# Mutating a minibinder against an archaeal exosome protein

Our target is an exosome protein from a Desulfurococcaceae archaeon, and our sequence may represent just one domain of it. The site is a largely helical surface with a loop alongside, mixing hydrophobic and charged side chains. Facing it is an 84-residue minibinder.

Here is the target: MASSRETKRRRGVEISHIEVAAFCHATEDCFRVEESVRNVFPQELRKLIRINRVEKEGYYGNPISIITARISDERYAELITKHLAVSLGPLEKAVLKSTFDLRYDPKTGRFVVRFSKQDLLLGRLRITDSDDVVKVVFHLKSAKKRSDALNFFRNTGLIA

And here is our starting binder: MEEAREEYERAIRYFALAFAALYERFKKRGLDPETLIKKVKEVYDEFLALLEEMSGKFSPEELKEYYEAFKKFAEEVIRRIREQ

Predicted structure:
Amino acid sequence: MASSRETKRRRGVEISHIEVAAFCHATEDCFRVEESVRNVFPQELRKLIRINRVEKEGYYGNPISIITARISDERYAELITKHLAVSLGPLEKAVLKSTFDLRYDPKTGRFVVRFSKQDLLLGRLRITDSDDVVKVVFHLKSAKKRSDALNFFRNTGLIA
Amino acid sequence: MEEAREEYERAIRYFALAFAALYERFKKRGLDPETLIKKVKEVYDEFLALLEEMSGKFSPEELKEYYEAFKKFAEEVIRRIREQ
């Protein structure tokens, strides 16, 4: 009776998967947007992660492409998280800490980080509130409270 | 000079983002302005410490200019909270 519940209480917070997405608008070169998405990943994973492009029409018939990648492999998710933790500067980590409540949804376990698309093309990780972004979503499982998620990301080094 | 200015401008933008997050959090809770001001000052101190850690990248004149401008920005934020 109590033994099955004891195994559940000892499980740590984990990343179940990571999603990366960016819009490519009609006026943009989608190969450059795809390169920005690829630059989220450590070099050794860039050719291993499948990047999809889905062509859509906007409300007024304007062409829109959605560039996406989904990472469900736990080892790849760990490597990506470590890569970002090493590559983020102190200012980026501090702002992620200070803005955590805008980025984390406890109902879904989603933690959303938005990077400047242009800076990513240059190999720089810069946090932005603009619309021209590459969005990275970390999906957590087993985080019961906000503090569980916050502590998890601090332990990874993504958050100061 | 240009590199140092870009670092400073990024710090200002990030402080502004942090303030927006605090404001939204406290607005939803029917916020006491005095408590919000306290949190703004704490975030200001964090970002000021980060600028100090980067001080080797700046001349003494740049450090003085950036610290004074950053202080003025934080004071304006606090003034606006009190006018609520």
């Amino acid at each position: 009776m109590a033994s099955s519940r004891e195994t559940k209480r000892r499980r740590g917070v984990e990343i179940s998967h990571i999603e990366v997405a960016a819009f490519c608008h009609a006026t943009e070169d989608c190969f450059r947007v795809e390169e920005s998405v690829r630059n989220v990943f450590p070099q050794e994973l860039r050719k291993l992660i499948r990047i999809n492009r889905v062509e859509k029409e906007g409300y007024y018939g304007n062409p829109i492409s959605i560039i996406t990648a989904r990472i469900s492999d736990e080892r790849y998710a760990e490597l990506i998280t470590k890569h970002l933790a090493v590559s983020l500067g102190p200012l980026e980590k501090a702002v992620l800490k200070s803005t955590f409540d805008l980025r984390y949804d406890p109902k879904t376990g989603r933690f959303v980080v938005r990077f400047s698309k242009q800076d990513l093309l240059l190999g720089r990780l810069r946090i932005t509130d603009s619309d021209d972004v590459v969005k990275v979503v970390f999906h957590l499982k087993s985080a019961k409270k906000r503090s569980d998620a916050l502590n998890f990301f601090r332990n990874t080094g993504l958050i100061a | 000079m240009e590199e140092a200015r870009e670092e400073y401008e990024r710090a200002i933008r990030y402080f502004a983002l942090a303030f927006a997050a605090l404001y939204e959090r406290f607005k939803k809770r029917g916020l006491d302005p005095e408590t919000l001001i306290k949190k703004v000052k704490e975030v200001y101190d964090e970002f000021l410490a980060l600028l100090e850690e980067m001080s080797g990248k700046f001349s003494p004149e740049e450090l003085k200019e950036y610290y004074e401008a950053f202080k003025k920005f934080a004071e304006e934020v606090i003034r606006r909270i009190r006018e609520q």

The binder's first two helices meet the target around P90 to R103 and at the loop from R126 to D129. Every structure and outcome here is a model's prediction, plausible but never measured. Each design mutates the current lead, initially the starting binder, and is compared with it.

## Design 1: E7Q/A21N

We begin on the binder's first helix, where E7 grazes the target's L91 and A21 nestles against its T99 and L102. In the complex, E7Q/A21N is predicted to be a strongly affinity-reducing change. The model finds no convincing way to seat the variant, and we cannot yet tell which mutation is responsible.

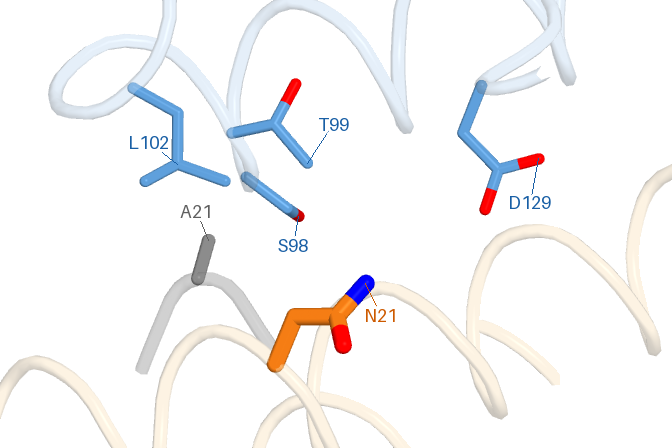
A21N, laid onto the starting design's pose near target S98, T99, L102 and D129, with the old side chain gray, the new one orange and target residues blue. Throughout, dashed lines are the polar contacts of just the one model drawn; the text follows the consensus of the predictions, so the two can differ.

## Design 2: Y14F/F47Y

Let's talk about Y14F/F47Y. The binder's Y14 lies against target L91, E92, V95 and I127, hydrogen bonding to E92 and the backbone of I127. F47, on the second helix, covers target L91, A94 and V95.

The pair is predicted to hurt binding. F14 loses both hydrogen bonds, while Y47 gains one to target S98 but gives up A94 and V95. Perhaps the new bond cannot repay those losses, though other contacts shift too.

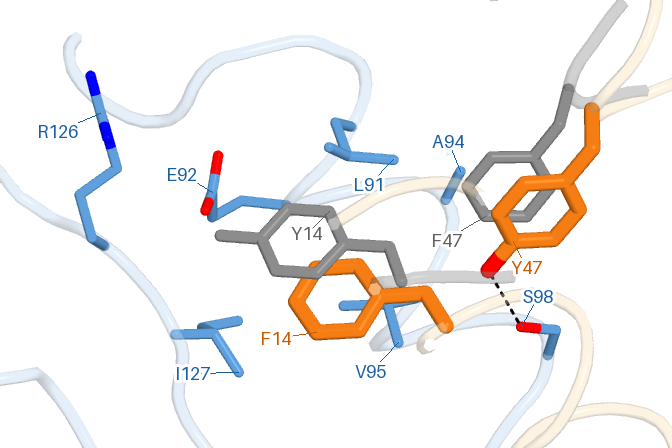
Y14F/F47Y with target L91, E92, A94, V95, S98, R126 and I127.

## Design 3: A21N

Now we take A21N alone, replacing the methyl group that meets target T99 and L102. Engineered into the current lead, it greatly loosens predicted binding, and no reliable pose emerges. So this mutation is enough to account for design 1. Asparagine is larger and more polar than alanine, and less comfortable in a helix, so it probably fits this close contact poorly.

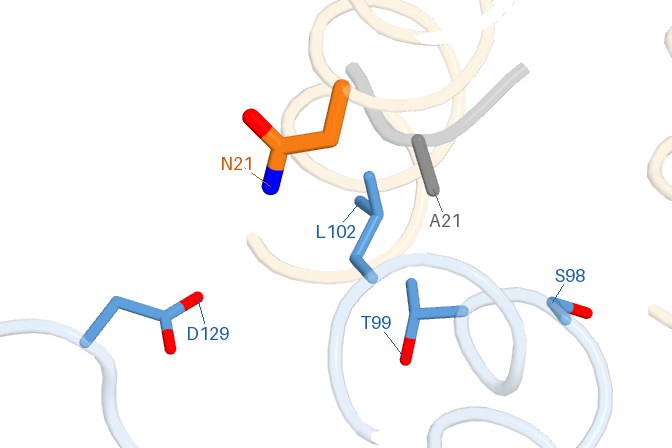
A21N beside target S98, T99, L102 and D129.

## Design 4: A21N/K39R

Here the same change opposite target T99 and L102 joins one at K39, a second-helix binder residue with no lasting target contact. With A21N/K39R present, the binder's hold is expected to loosen sharply. Again the model cannot place the binder with confidence, so arginine offers no apparent rescue.

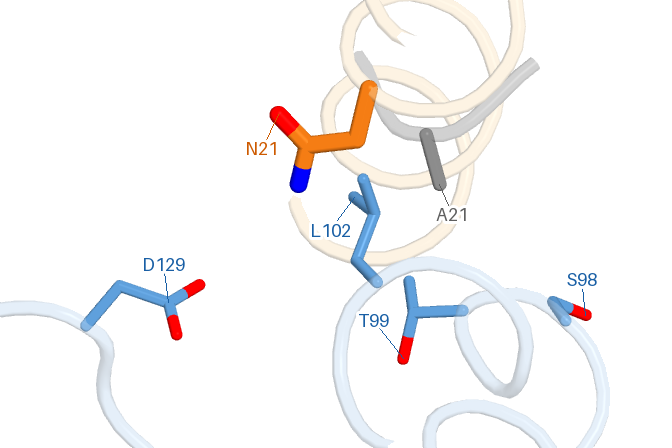
The A21N mutation of this pair, with target S98, T99, L102 and D129.

## Design 5: M54Y

Farther along the binder's second helix, M54 rests on target L91. The predicted effect of M54Y is that binding gets much weaker. There is no trustworthy pose to inspect, but a rigid aromatic ring may not fit where flexible methionine does.

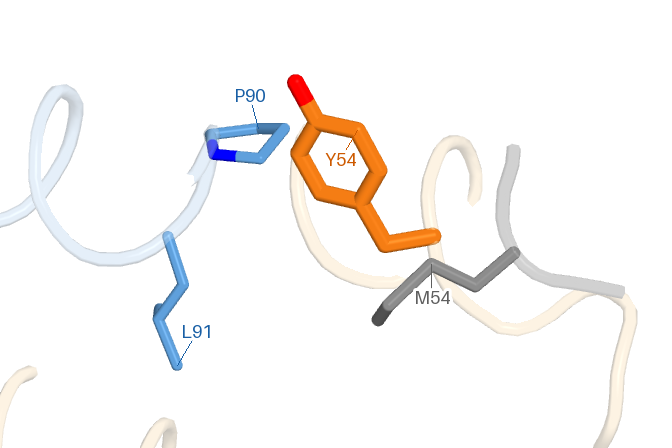
M54Y near target P90 and L91.

## Design 6: K39R

Next comes K39R by itself, exchanging a lysine that stays clear of the target for another positive residue. This is computed to be a strongly affinity-reducing change. R39 comes near the target's R146, and like charges could repel. That is a tentative explanation for so large a drop, and it may apply only to this pose.

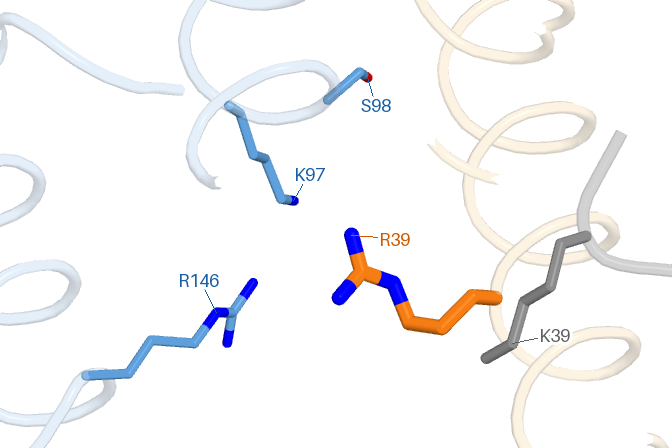
K39R with target K97, S98 and R146.

## Design 7: L17M/L50I

Consider two hydrophobic swaps. The binder's L17 touches target V95 and D129, and its L50 sits on P90 and L91. L17M/L50I is predicted to help binding, and it becomes the current lead.

M17 now reaches I127 and T128 in the target's loop, I50 keeps the contacts leucine had, and binder E6 gains a salt bridge to target R126. Methionine's reach may suit the loop, but we cannot divide the credit between the two mutations.

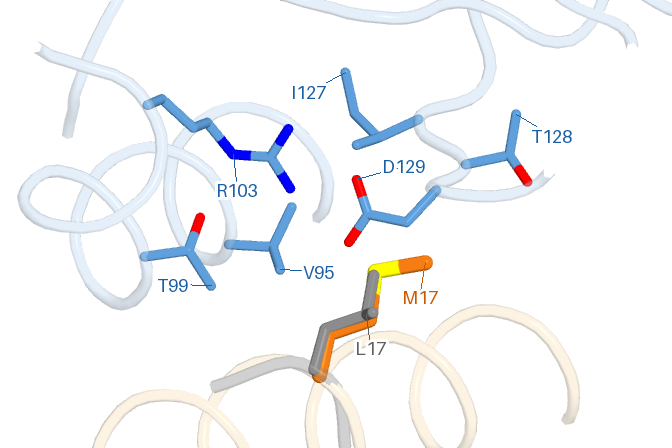
L17M with target V95, T99, R103, I127, T128 and D129.

## Design 8: Y14F

Y14F removes just the hydroxyl that bonds to target E92 and the I127 backbone. Built into the current lead, it loosens computed binding dramatically.

The ring still touches target L91, E92, V95 and I127, but both hydrogen bonds vanish. The binder's E6 also loses R126, and M17 loses I127 and T128. I infer that the hydroxyl helps hold the first helix against the loop.

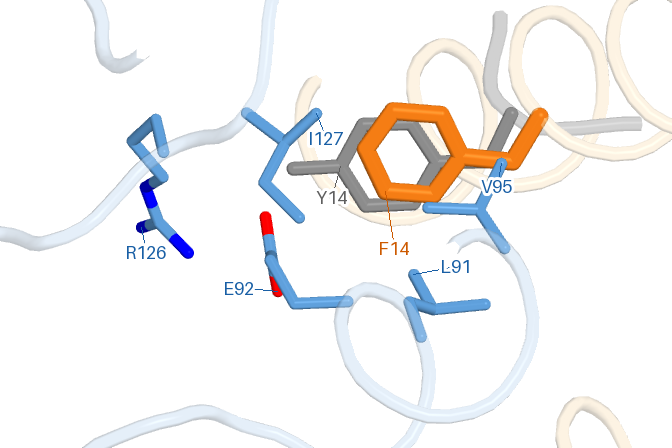
Y14F among target L91, E92, V95, R126 and I127.

## Design 9: E24Q/R25Q

In the current lead, E24 has no regular partner on the target, and R25 only brushes D101. With E24Q/R25Q, the binder's predicted grip stays about the same, so we keep the lead.

Q24 skims target L102, Q25 hydrogen bonds to D101, and M17 picks up D129. This edge of the interface seems to accept neutral polar residues as readily as the charged pair.

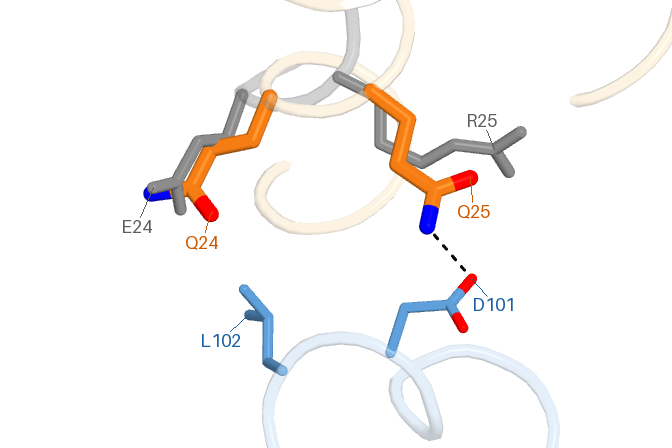
E24Q/R25Q opposite target D101 and L102.

## Design 10: E6Q/F47H

The binder's E6 forms a salt bridge with target R126, while F47 lies over L91, A94 and V95. The predicted effect of E6Q/F47H is far weaker binding.

Q6 has no persistent contact, and H47 only grazes target A94 and S98. Losing the charge pair could matter, as could putting a smaller, more polar ring on a hydrophobic patch. This design cannot separate them.

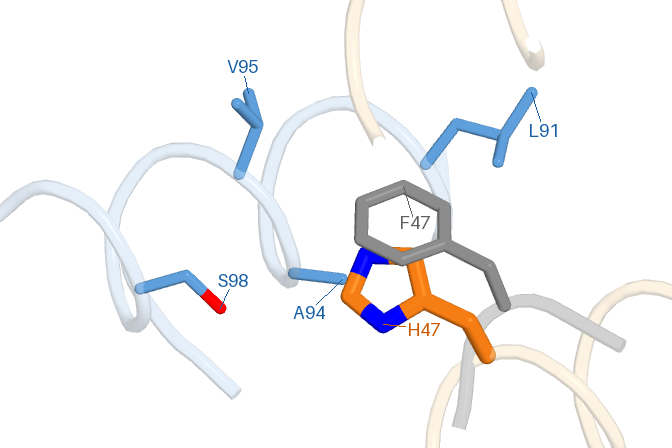
F47H with target L91, A94, V95 and S98.

## Design 11: E7Q

We return to binder E7, which makes only glancing contact with target L91. On its own, E7Q is predicted to be an affinity-enhancing change, and we carry it forward.

Q7 touches L91 just as lightly, and M54 adds a contact with target P90. Removing a charge beside a hydrophobic residue may help, but the contacts do not really explain the gain. In design 1, A21N may have masked any benefit.

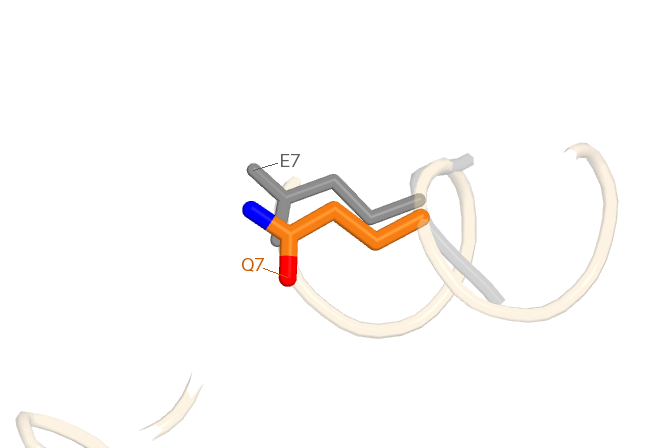
E7Q, with no target residue close enough to be drawn.

## Design 12: F47Y

Let's look at F47Y alone, adding a hydroxyl to the ring over target L91, A94 and V95. It is predicted to help binding, so it joins the current lead.

Y47 keeps A94, lets go of L91 and V95, and hydrogen bonds to target S98. That bond seems worth the lost packing, which points to Y14F as the likely trouble in design 2.

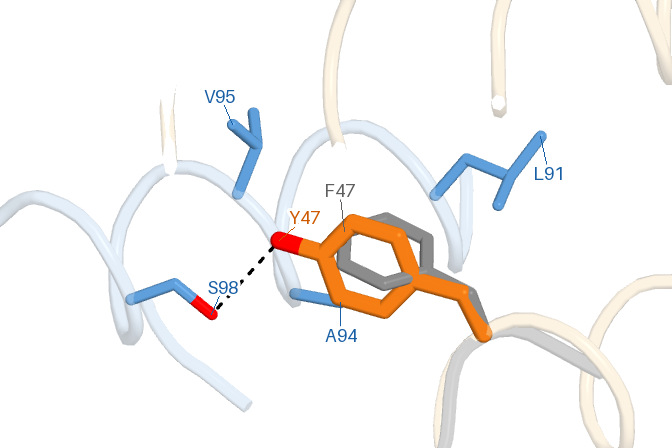
F47Y beside target L91, A94, V95 and S98.

## Design 13: Y14F

With Y47 in place, Y14 still bonds to target E92 and the I127 backbone. Introduced here, Y14F loosens modelled binding severely.

F14 retains L91, V95 and I127 but neither hydrogen bond. M17 again leaves I127 and T128, and M54 leaves P90. The binder's improvements elsewhere apparently cannot substitute for this hydroxyl.

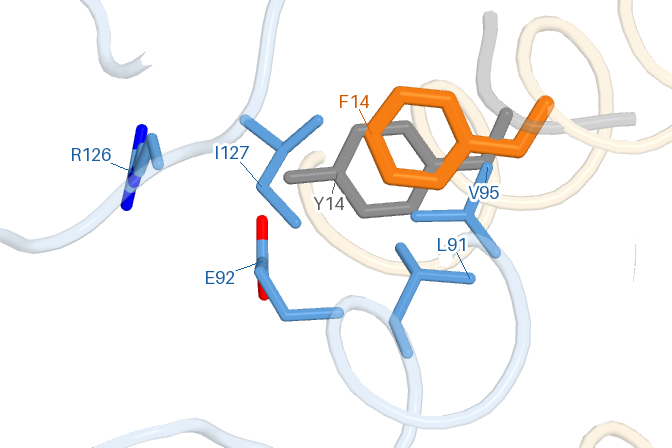
Y14F with target L91, E92, V95, R126 and I127.

## Design 14: Y14F/K39R

Now we change both Y14, with its bonds to target E92 and I127, and K39, which has no stable contact. With Y14F/K39R, the binder's hold is expected to slacken greatly.

R39 finds no partner. F14 keeps its packing, but the hydrogen bonds go, along with the E6 salt bridge and M17's contacts with target I127 and T128. The resemblance to design 8 implicates the missing hydroxyl.

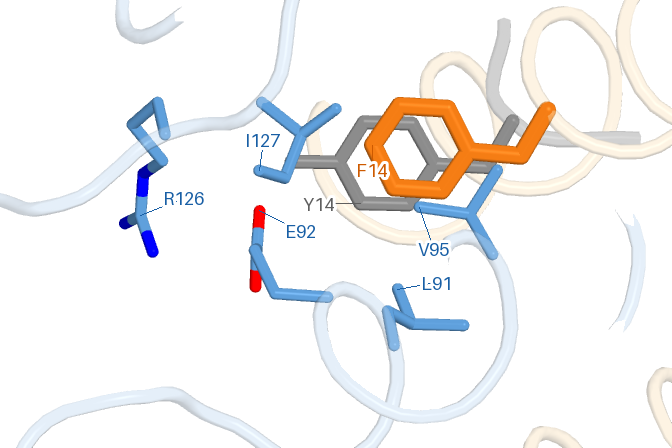
The Y14F mutation of this pair, near target L91, E92, V95, R126 and I127.

## Design 15: K39R

What about K39R alone in the current lead, where the lysine still does not engage the target? The expected effect is that binding gets neither stronger nor weaker, and the lead stands.

Unlike in design 6, R39 stays away from target R146. Its effect may depend on the surrounding sequence and pose, but in neither case does it bring a predicted gain.

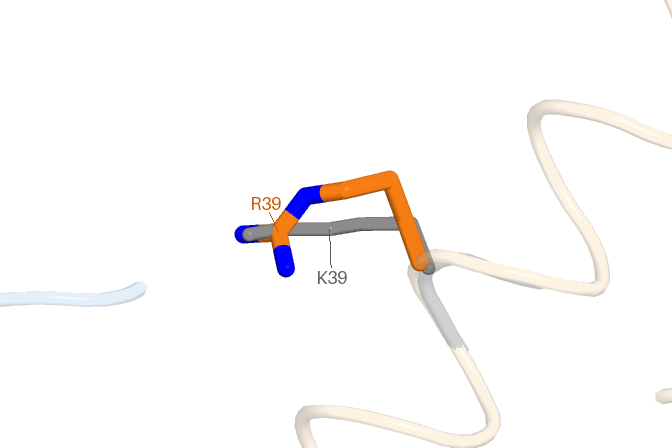
K39R, with no target residue near enough to be drawn.

## What this target wants from a binder

The best overall is design 12, carrying E7Q/L17M/F47Y/L50I. It is predicted to bind far better than the starting binder, with a confidently modelled interface.

Here is its sequence: MEEAREQYERAIRYFAMAFAALYERFKKRGLDPETLIKKVKEVYDEYLAILEEMSGKFSPEELKEYYEAFKKFAEEVIRRIREQ

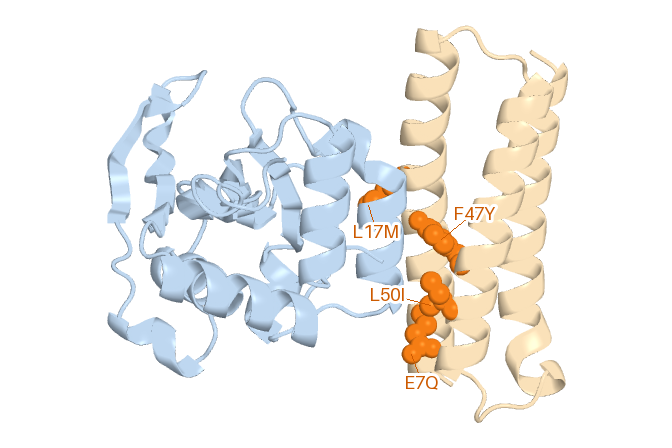
The whole final complex, with the target pale blue, the binder pale orange and side chains that differ from the start as orange spheres.

The predictions favor two tyrosines on the binder. Y14 packs into the site and hydrogen bonds to target E92 and the I127 backbone, while Y47 rests on A94 and bonds to S98.

Around them, the models favor hydrophobic side chains that fit closely. A11, I50 and M54 cover target L91, the latter two also reaching P90. M17 spans V95 and the loop from I127 to D129, though its benefit is seen only together with I50. Small A21 sits against T99 and L102.

At the rim, binder E6, R10 and E46 form salt bridges with target R126, E92 and K97, respectively, though none is tested alone. Position 7 is predicted to do better with glutamine than glutamate, and 24 and 25 to tolerate a pair of glutamines.

The predictions argue against phenylalanine at 14, asparagine at 21, tyrosine at 54 and the E6Q/F47H combination, and they give no reason to put arginine at 39.